# Editing an antibody Fv against a helix-turn-helix domain-containing protein

Target sequence: MARINLDSNDYLGAKEAAVIWGKNEAYVRNSIRQSPKKWPKGSYRLFDNRQIVVTVEGMESATGEPDPRKNKTAAN

Starting Fv, numbered sequentially along each chain: VH: EVQLEQSGAELMKPGASVKISCKATGYDFTNLAIEWIKQRPGHSLEWIGEINISNGDTYYNEKVKGKVTFTADASSNTAYMQLSSLTSEDSAVYYCARRGLYDHYWGQGTTLTVSS VL: DIELTQSPATLSVTPGDSVSLSCRASQSVDEYLHWYQQKSHESPRLLIKYANERESGIPSRFSGSGSGTDFTLSINSVETEDFGVYFCQQGWDLPFTFGGGTKLDIK

Predicted complex (target, then binder):
Amino acid sequence: MARINLDSNDYLGAKEAAVIWGKNEAYVRNSIRQSPKKWPKGSYRLFDNRQIVVTVEGMESATGEPDPRKNKTAAN
Amino acid sequence: EVQLEQSGAELMKPGASVKISCKATGYDFTNLAIEWIKQRPGHSLEWIGEINISNGDTYYNEKVKGKVTFTADASSNTAYMQLSSLTSEDSAVYYCARRGLYDHYWGQGTTLTVSS
Amino acid sequence: DIELTQSPATLSVTPGDSVSLSCRASQSVDEYLHWYQQKSHESPRLLIKYANERESGIPSRFSGSGSGTDFTLSINSVETEDFGVYFCQQGWDLPFTFGGGTKLDIK
Repeated sequence: MARINLDSNDYLGAKEAAVIWGKNEAYVRNSIRQSPKKWPKGSYRLFDNRQIVVTVEGMESATGEPDPRKNKTAAN
Repeated sequence: EVQLEQSGAELMKPGASVKISCKATGYDFTNLAIEWIKQRPGHSLEWIGEINISNGDTYYNEKVKGKVTFTADASSNTAYMQLSSLTSEDSAVYYCARRGLYDHYWGQGTTLTVSS
Repeated sequence: DIELTQSPATLSVTPGDSVSLSCRASQSVDEYLHWYQQKSHESPRLLIKYANERESGIPSRFSGSGSGTDFTLSINSVETEDFGVYFCQQGWDLPFTFGGGTKLDIK
């Protein structure tokens, strides 16, 4: 069983993810509730009924847009 | 806990308009999408649509297009549904609800009676 | 729109019996299928979410199963307080829809 790496840039809080993709702060919560079919299985989880963590894969699938942070990594 | 309190019963004549309110109490109103559900006597539940309080976005079931308008007032934590051009087909109990990812709250219902 | 078909329409049972209520979707709703109980003159009450997750405070005699298109609500050893109408709802695709309901009559 693989361990989860919490240092990974592949996991984001919902508000942070929304900001990164240029969406309003409620985008992630609203998208999951309205269009769960756009979110691959395991791409989000709600904690304490208040906090949502998403994967980059989830954001790319739900938005149809690639991770904007990768657009700025051409020098690497 | 979120609690949803709806306005009282309405007795209306055909052709009138009515506005039903749903006041949310609890935390985090800005993360609350309010759904509206219709139930005619002896019938199943019919999802009318919803309003996303955080950005004002609405979705209406095609079956009610032109009949209903959703609004919200963040300062009073209240969502509203206006029904226009009332007919006897609009007589029903109307619920507001919040269906979160892991929690769910319903208002107590508002009975609308449209009678000539 | 995704149509949900519930069967049977009415089910009459003696307290202590075990029953199963069916909900079939016209297309896959994955696991985004929820079950509600509605007693006379009350708001619906969430029983089961995401096909099989019992809501907090719901007795363990209620359970849900299924995925995709075929879902079942099971009630083991029905009690007199269980009478009412049971609805399924899909939360997979807009517009969200409810089944027609199954009325559970307790004799």

All structures and outcomes here are computed predictions, and none has been checked by experiment.

## Step 1: N to D at heavy position 31

Replacing asparagine with aspartate in CDR-H1 is predicted to be deleterious. Heavy N31 only grazes target R29 in the starting design, which serves as the reference. An acid might seem a good partner for that arginine, but the variant has no reliable pose, and so faint a contact does not explain the loss.

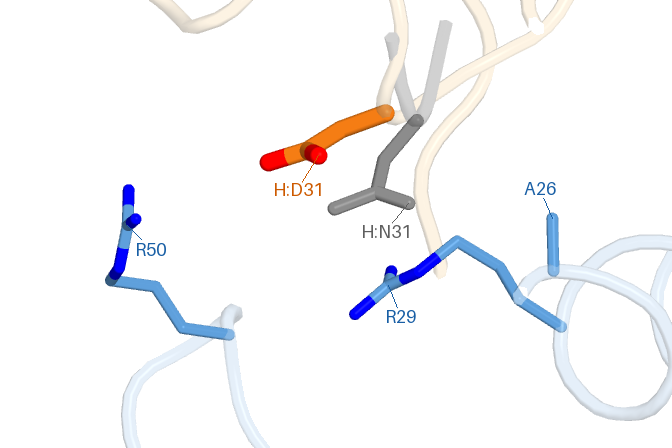
N to D at heavy 31 near target A26, R29 and R50, overlaid on the reference pose, with the old side chain gray, the new one orange and target residues blue. Dashes in these pictures mark polar contacts in a single prediction; the text follows the consensus of the predictions, so the two can differ.

## Step 2: E to S at heavy position 35

Serine at this CDR-H1 position is inferior by the score. Heavy E35 sits at the edge of contact with target R33, and the variant cannot be placed with confidence. The glutamate may help offset the arginine's charge, which a short, neutral serine cannot do.

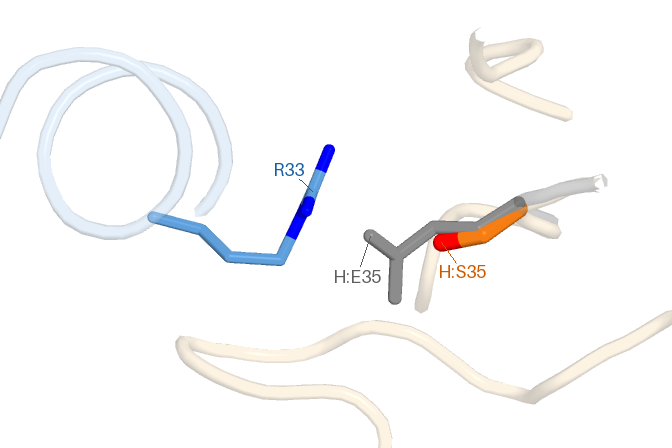
E to S at heavy 35 beside target R33, overlaid on the reference pose.

## Step 3: N to L at heavy 31, D to T at light 30, F to W at light 96

Together these edits are predicted to be strongly deleterious, and the binding mode becomes uncertain. Besides changing heavy N31, they remove the acid that pairs light D30 with target K41 and enlarge the CDR-L3 ring resting on target Q34. Lost charge pairing or crowding could be responsible, but the effects cannot be separated.

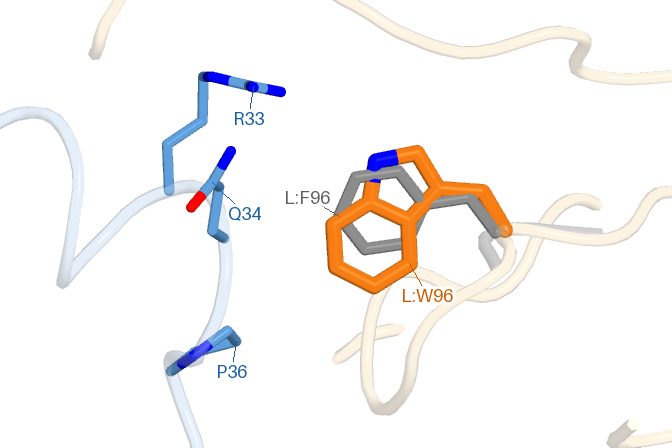
F to W at light 96 near target R33, Q34 and P36, overlaid on the reference pose.

## Step 4: L to I at heavy 101, E to Q at light 31, W to E at light 92

This combination is far inferior by the score and yields no dependable pose. Heavy L101 in CDR-H3 lies against target I32, R33 and I52, light W92 covers target P36 and K37, and light E31 just brushes target K41. Isoleucine branches closer to the backbone than leucine, and glutamate lacks tryptophan's broad face, so either packing site may suffer.

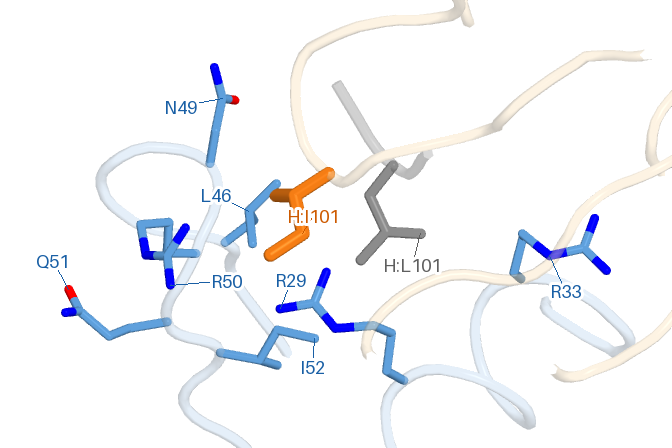
L to I at heavy 101 among target R29, R33, L46, N49, R50, Q51 and I52, overlaid on the reference pose.

## Step 5: E to L at light position 31

Leucine at this CDR-L1 position is predicted to be neutral, so the reference stays. The glutamate's marginal contact with target K41 disappears, and leucine finds no lasting partner. This acid appears to contribute little.

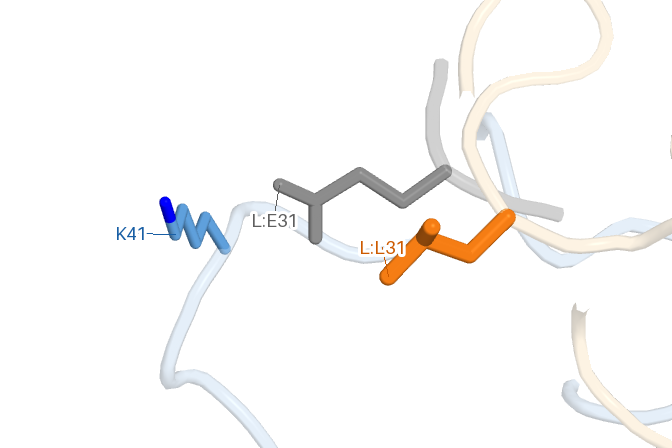
E to L at light 31, shown with target K41.

## Step 6: D to T at heavy 28, N to D at heavy 31, G to S at light 91

By the score, this variant is much inferior, and its placement is unresolved. Heavy D28 has no persistent target contact, while light G91 skims target R33 and P36, where a side chain might be hard to fit. The aspartate at heavy 31 is already unfavorable alone, so the share of the other edits is unclear.

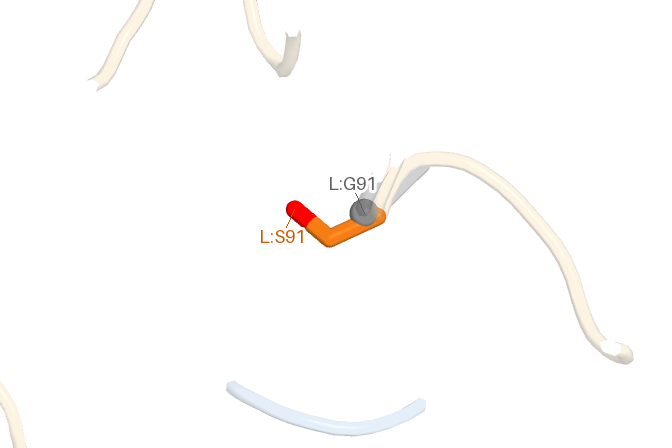
G to S at light 91, overlaid on the reference pose, with no target residue close enough to draw.

## Step 7: Y to H at heavy position 102

The prediction for histidine in CDR-H3 is deleterious. Heavy Y102 packs against target L46 in a strand, whereas the variant settles into no trustworthy pose. A smaller, more polar ring probably covers that leucine less well.

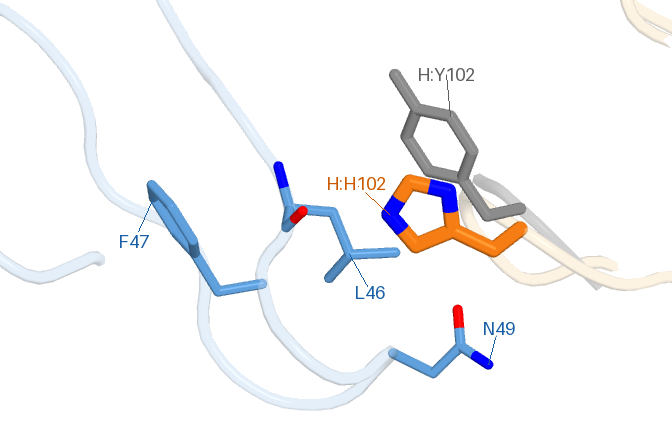
Y to H at heavy 102 near target L46, F47 and N49, overlaid on the reference pose.

## Step 8: E to Y at heavy 35, Y to I at light 32, F to N at light 96

The edited Fv is inferior by the score, with no clear docking position. Light Y32 lies on target P36 and hydrogen-bonds to target Y44, a bond that an isoleucine side chain cannot make. The variant also gives up the light F96 ring on target Q34 and the heavy E35 charge near target R33. Any of these losses could matter.

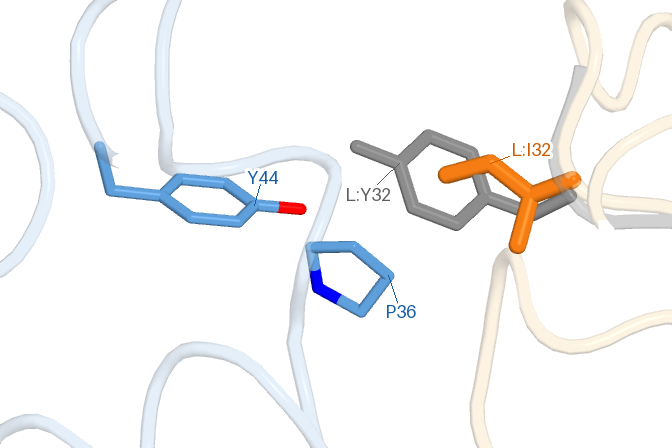
Y to I at light 32 beside target P36 and Y44, overlaid on the reference pose.

## Step 9: L to Y at heavy position 32

Tyrosine at this CDR-H1 position is predicted to be strongly beneficial, and the variant becomes the reference. The leucine has no stable target contact, but heavy Y32 packs against target R29. An aromatic face suits arginine's long chain and flat, charged tip.

Neighboring heavy N31 now rests on target A26 and hydrogen-bonds through its backbone to target R29 and N30. A close approach between the positive charges of heavy R99 and target R33 also disappears. The ring seems to seat the whole loop against the target helix.

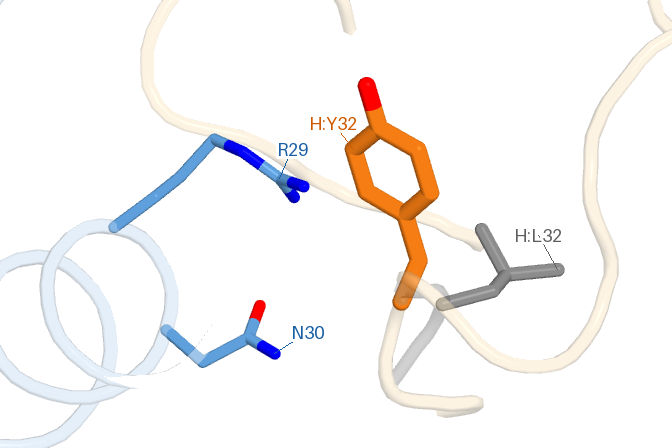
L to Y at heavy 32 with target R29 and N30, the old binder overlaid on the new pose.

## Step 10: N to D at heavy position 31

On the new reference, aspartate is predicted to be strongly deleterious, leaving no credible pose. Heavy N31 now lies against target A26, with its backbone bonded to target R29 and N30. Aspartate has almost the same shape, but trades the amide's hydrogen-bond donor for a negative charge, which may be poorly tolerated near target E25.

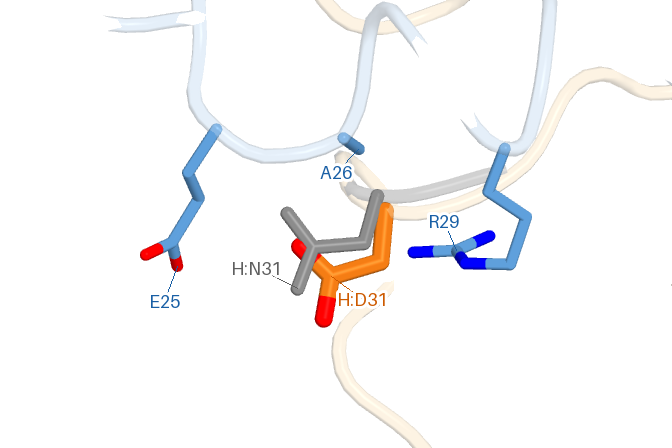
N to D at heavy 31 near target E25, A26 and R29, overlaid on the reference pose.

## Step 11: Y to L at heavy position 102

Leucine is inferior to tyrosine by the score. In the current reference, heavy Y102 hydrogen-bonds to the backbone of target F47 and leans on target R50. Leucine contacts target L46 instead. Heavy L101 gains packing with target I52, but the heavy N31 backbone loses its bond to target N30. Along with the histidine result, this suggests that the site favors tyrosine's combination of a large ring and a far-reaching hydroxyl.

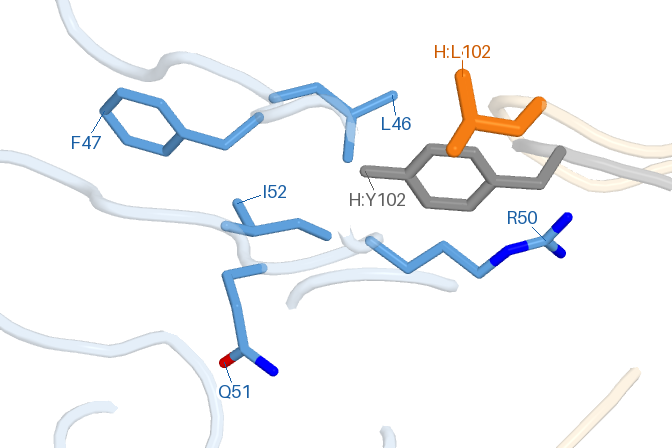
Y to L at heavy 102 among target L46, F47, R50, Q51 and I52.

## Step 12: N to D at heavy 31, D to N at heavy 57, Y to Q at heavy 102

These edits are far inferior by the score, and no convincing complex emerges. Heavy D57 in CDR-H2 has no regular target partner. Glutamine removes the ring that heavy Y102 lays on target R50, and aspartate at heavy 31 is very costly even alone. The result says little about heavy 57.

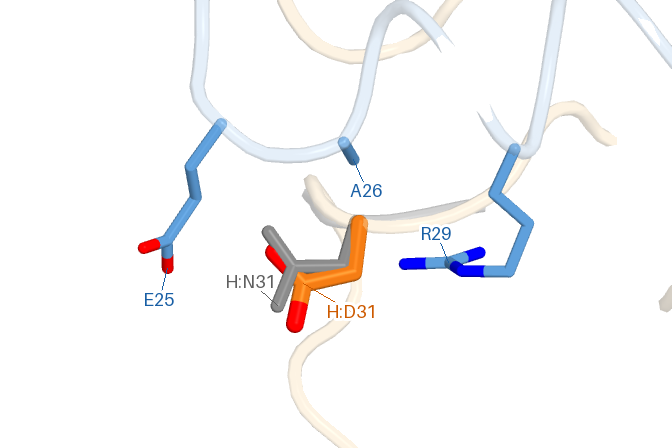
N to D at heavy 31 with target E25, A26 and R29, overlaid on the reference pose.

## Step 13: D to T at heavy 28, A to I at heavy 33, I to L at heavy 53

This set is predicted to be beneficial, and all its edits carry into the new reference. Heavy A33 scarcely reaches target N30 and R33, while the larger isoleucine packs against target N30 and Q34. Heavy 28 and 53 have no consistent target contact before or after. Filling space along the helix is a plausible explanation, though no variant tests isoleucine alone.

Heavy N31 gains a hydrogen bond to target E25, and heavy S54 switches its bond from target N24 to N30. The gain comes despite light L94 losing contact with target Q34 and heavy R99 again approaching the like charge of target R33.

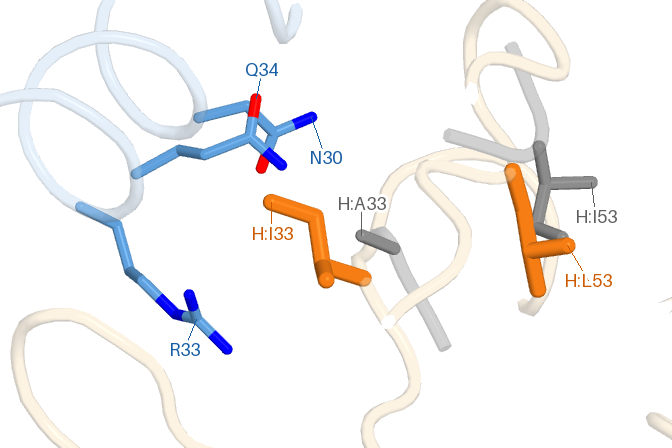
A to I at heavy 33 and I to L at heavy 53, with target N30, R33 and Q34.

## Step 14: N to G at heavy 31, R to M at heavy 99, D to S at light 93

The combined change is predicted to be highly deleterious, with the pose left undetermined. Glycine removes the side chain facing target E25 and A26, and serine cannot keep the salt bridge from light D93 to target K37. Methionine removes a positive charge near target R33, but heavy R99 also packs against that residue and bonds to it through the backbone. Any relief from repulsion appears to be outweighed.

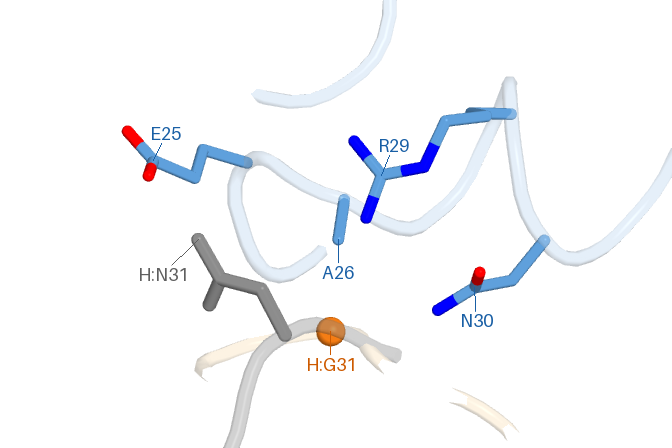
N to G at heavy 31 near target E25, A26, R29 and N30, overlaid on the reference pose.

## Step 15: N to K at heavy position 31

Lysine is far inferior by the score, and its complex cannot be modelled reliably. It could in principle pair with target E25, but it is much longer than asparagine and brings positive charge near target R29. Since both charges fare poorly alone, and leucine and glycine appear only in losing combinations, the site seems to prefer a compact, neutral amide.

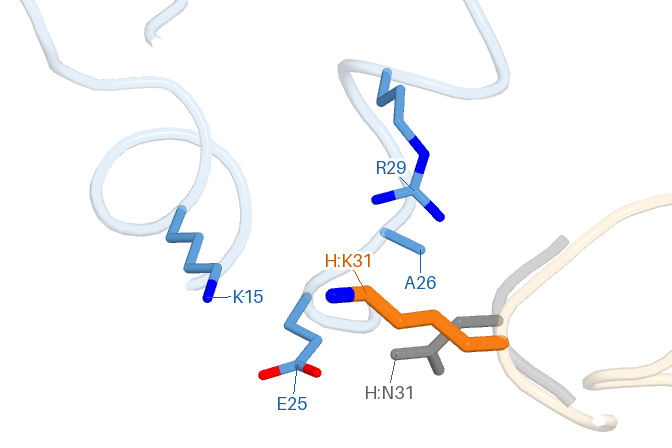
N to K at heavy 31 near target K15, E25, A26 and R29, overlaid on the reference pose.

## Step 16: E to P at heavy 50, Y to N at heavy 102, D to Y at heavy 103

A strongly deleterious effect is predicted for this group, which has no well-defined pose. Heavy E50 in CDR-H2 forms a salt bridge with target R33 and both bonds to and packs against target Q34. Heavy D103 pairs with target R50. Heavy Y102 now covers target L46, R50 and I52 and bonds to the backbones of target F47 and Q51. Losing the acids and this ring together probably weakens both the helix and strand contacts.

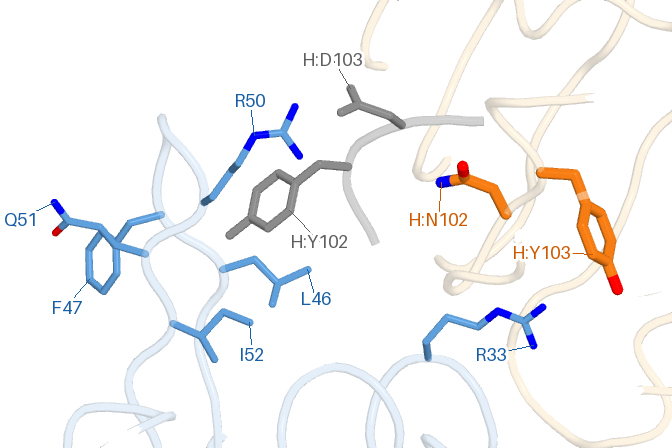
Y to N at heavy 102 and D to Y at heavy 103 among target R33, L46, F47, R50, Q51 and I52, overlaid on the reference pose.

## Step 17: E to D at heavy 50, S to P at heavy 54, R to L at heavy 99

The score puts this variant as greatly inferior, and its orientation on the target is uncertain. Aspartate keeps the charge of heavy E50 but may fall short of target R33 and Q34. Proline lacks the hydroxyl that heavy S54 can offer target N30, and leucine may disturb the fit of heavy R99 against target R33. No single edit can be blamed.

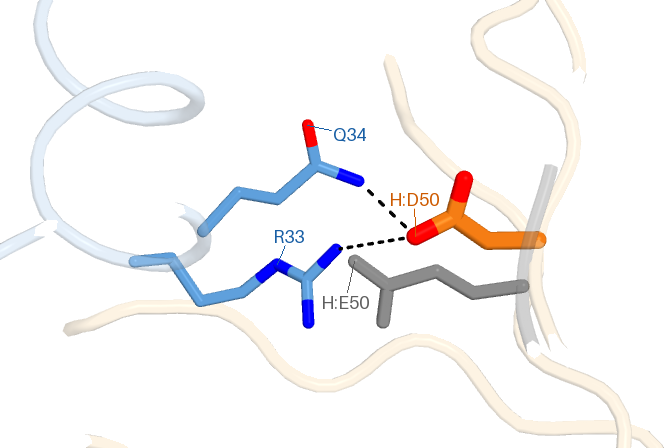
E to D at heavy 50 beside target R33 and Q34.

## The resulting design

The best design is the reference from step 13: VH: EVQLEQSGAELMKPGASVKISCKATGYTFTNYIIEWIKQRPGHSLEWIGEINLSNGDTYYNEKVKGKVTFTADASSNTAYMQLSSLTSEDSAVYYCARRGLYDHYWGQGTTLTVSS VL: DIELTQSPATLSVTPGDSVSLSCRASQSVDEYLHWYQQKSHESPRLLIKYANERESGIPSRFSGSGSGTDFTLSINSVETEDFGVYFCQQGWDLPFTFGGGTKLDIK

It carries heavy T28, Y32, I33 and L53, with the light chain unchanged. It is far superior to the start by the score, and its predicted interface is moderately confident.

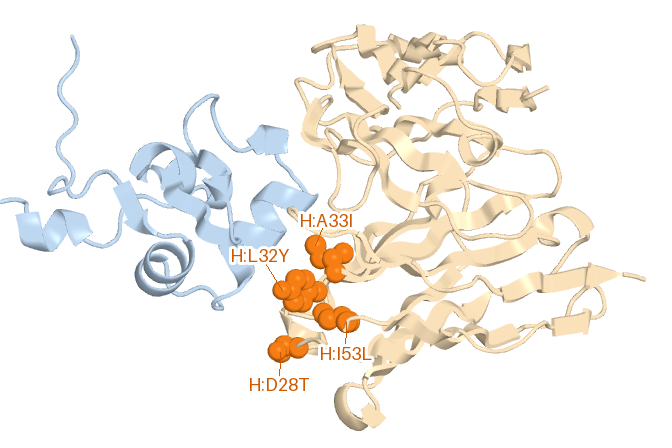
The whole final complex, with the target pale blue, the binder pale orange and side chains that differ from the start as orange spheres.

## What this target wants from a binder

Along the target helix, the predictions favor a small neutral amide at heavy 31 facing target E25 and A26, and tyrosine at heavy 32 against target R29, the clearest single gain. Isoleucine at heavy 33 and serine at heavy 54 complete the modelled fit around target N30, though neither is tested alone.

The favored design meets target arginines with acids: heavy E35 and E50 pair with target R33, and heavy D103 with target R50. Heavy L101 provides hydrophobic packing between helix and strand, while heavy Y102 supplies both a ring and hydrogen bonding to the strand backbone.

On the light chain, the predictions support keeping aromatic Y32, W92 and F96 over the region from target Q34 to K37, and acidic D93 beside target K37. That evidence comes from contacts and combined edits. Light 31 appears tolerant.

The predictions disfavor either charge at heavy 31, smaller replacements for heavy Y102, and removing the acid at heavy 35. They also give no support for replacing heavy R99 merely because it sits near a like charge.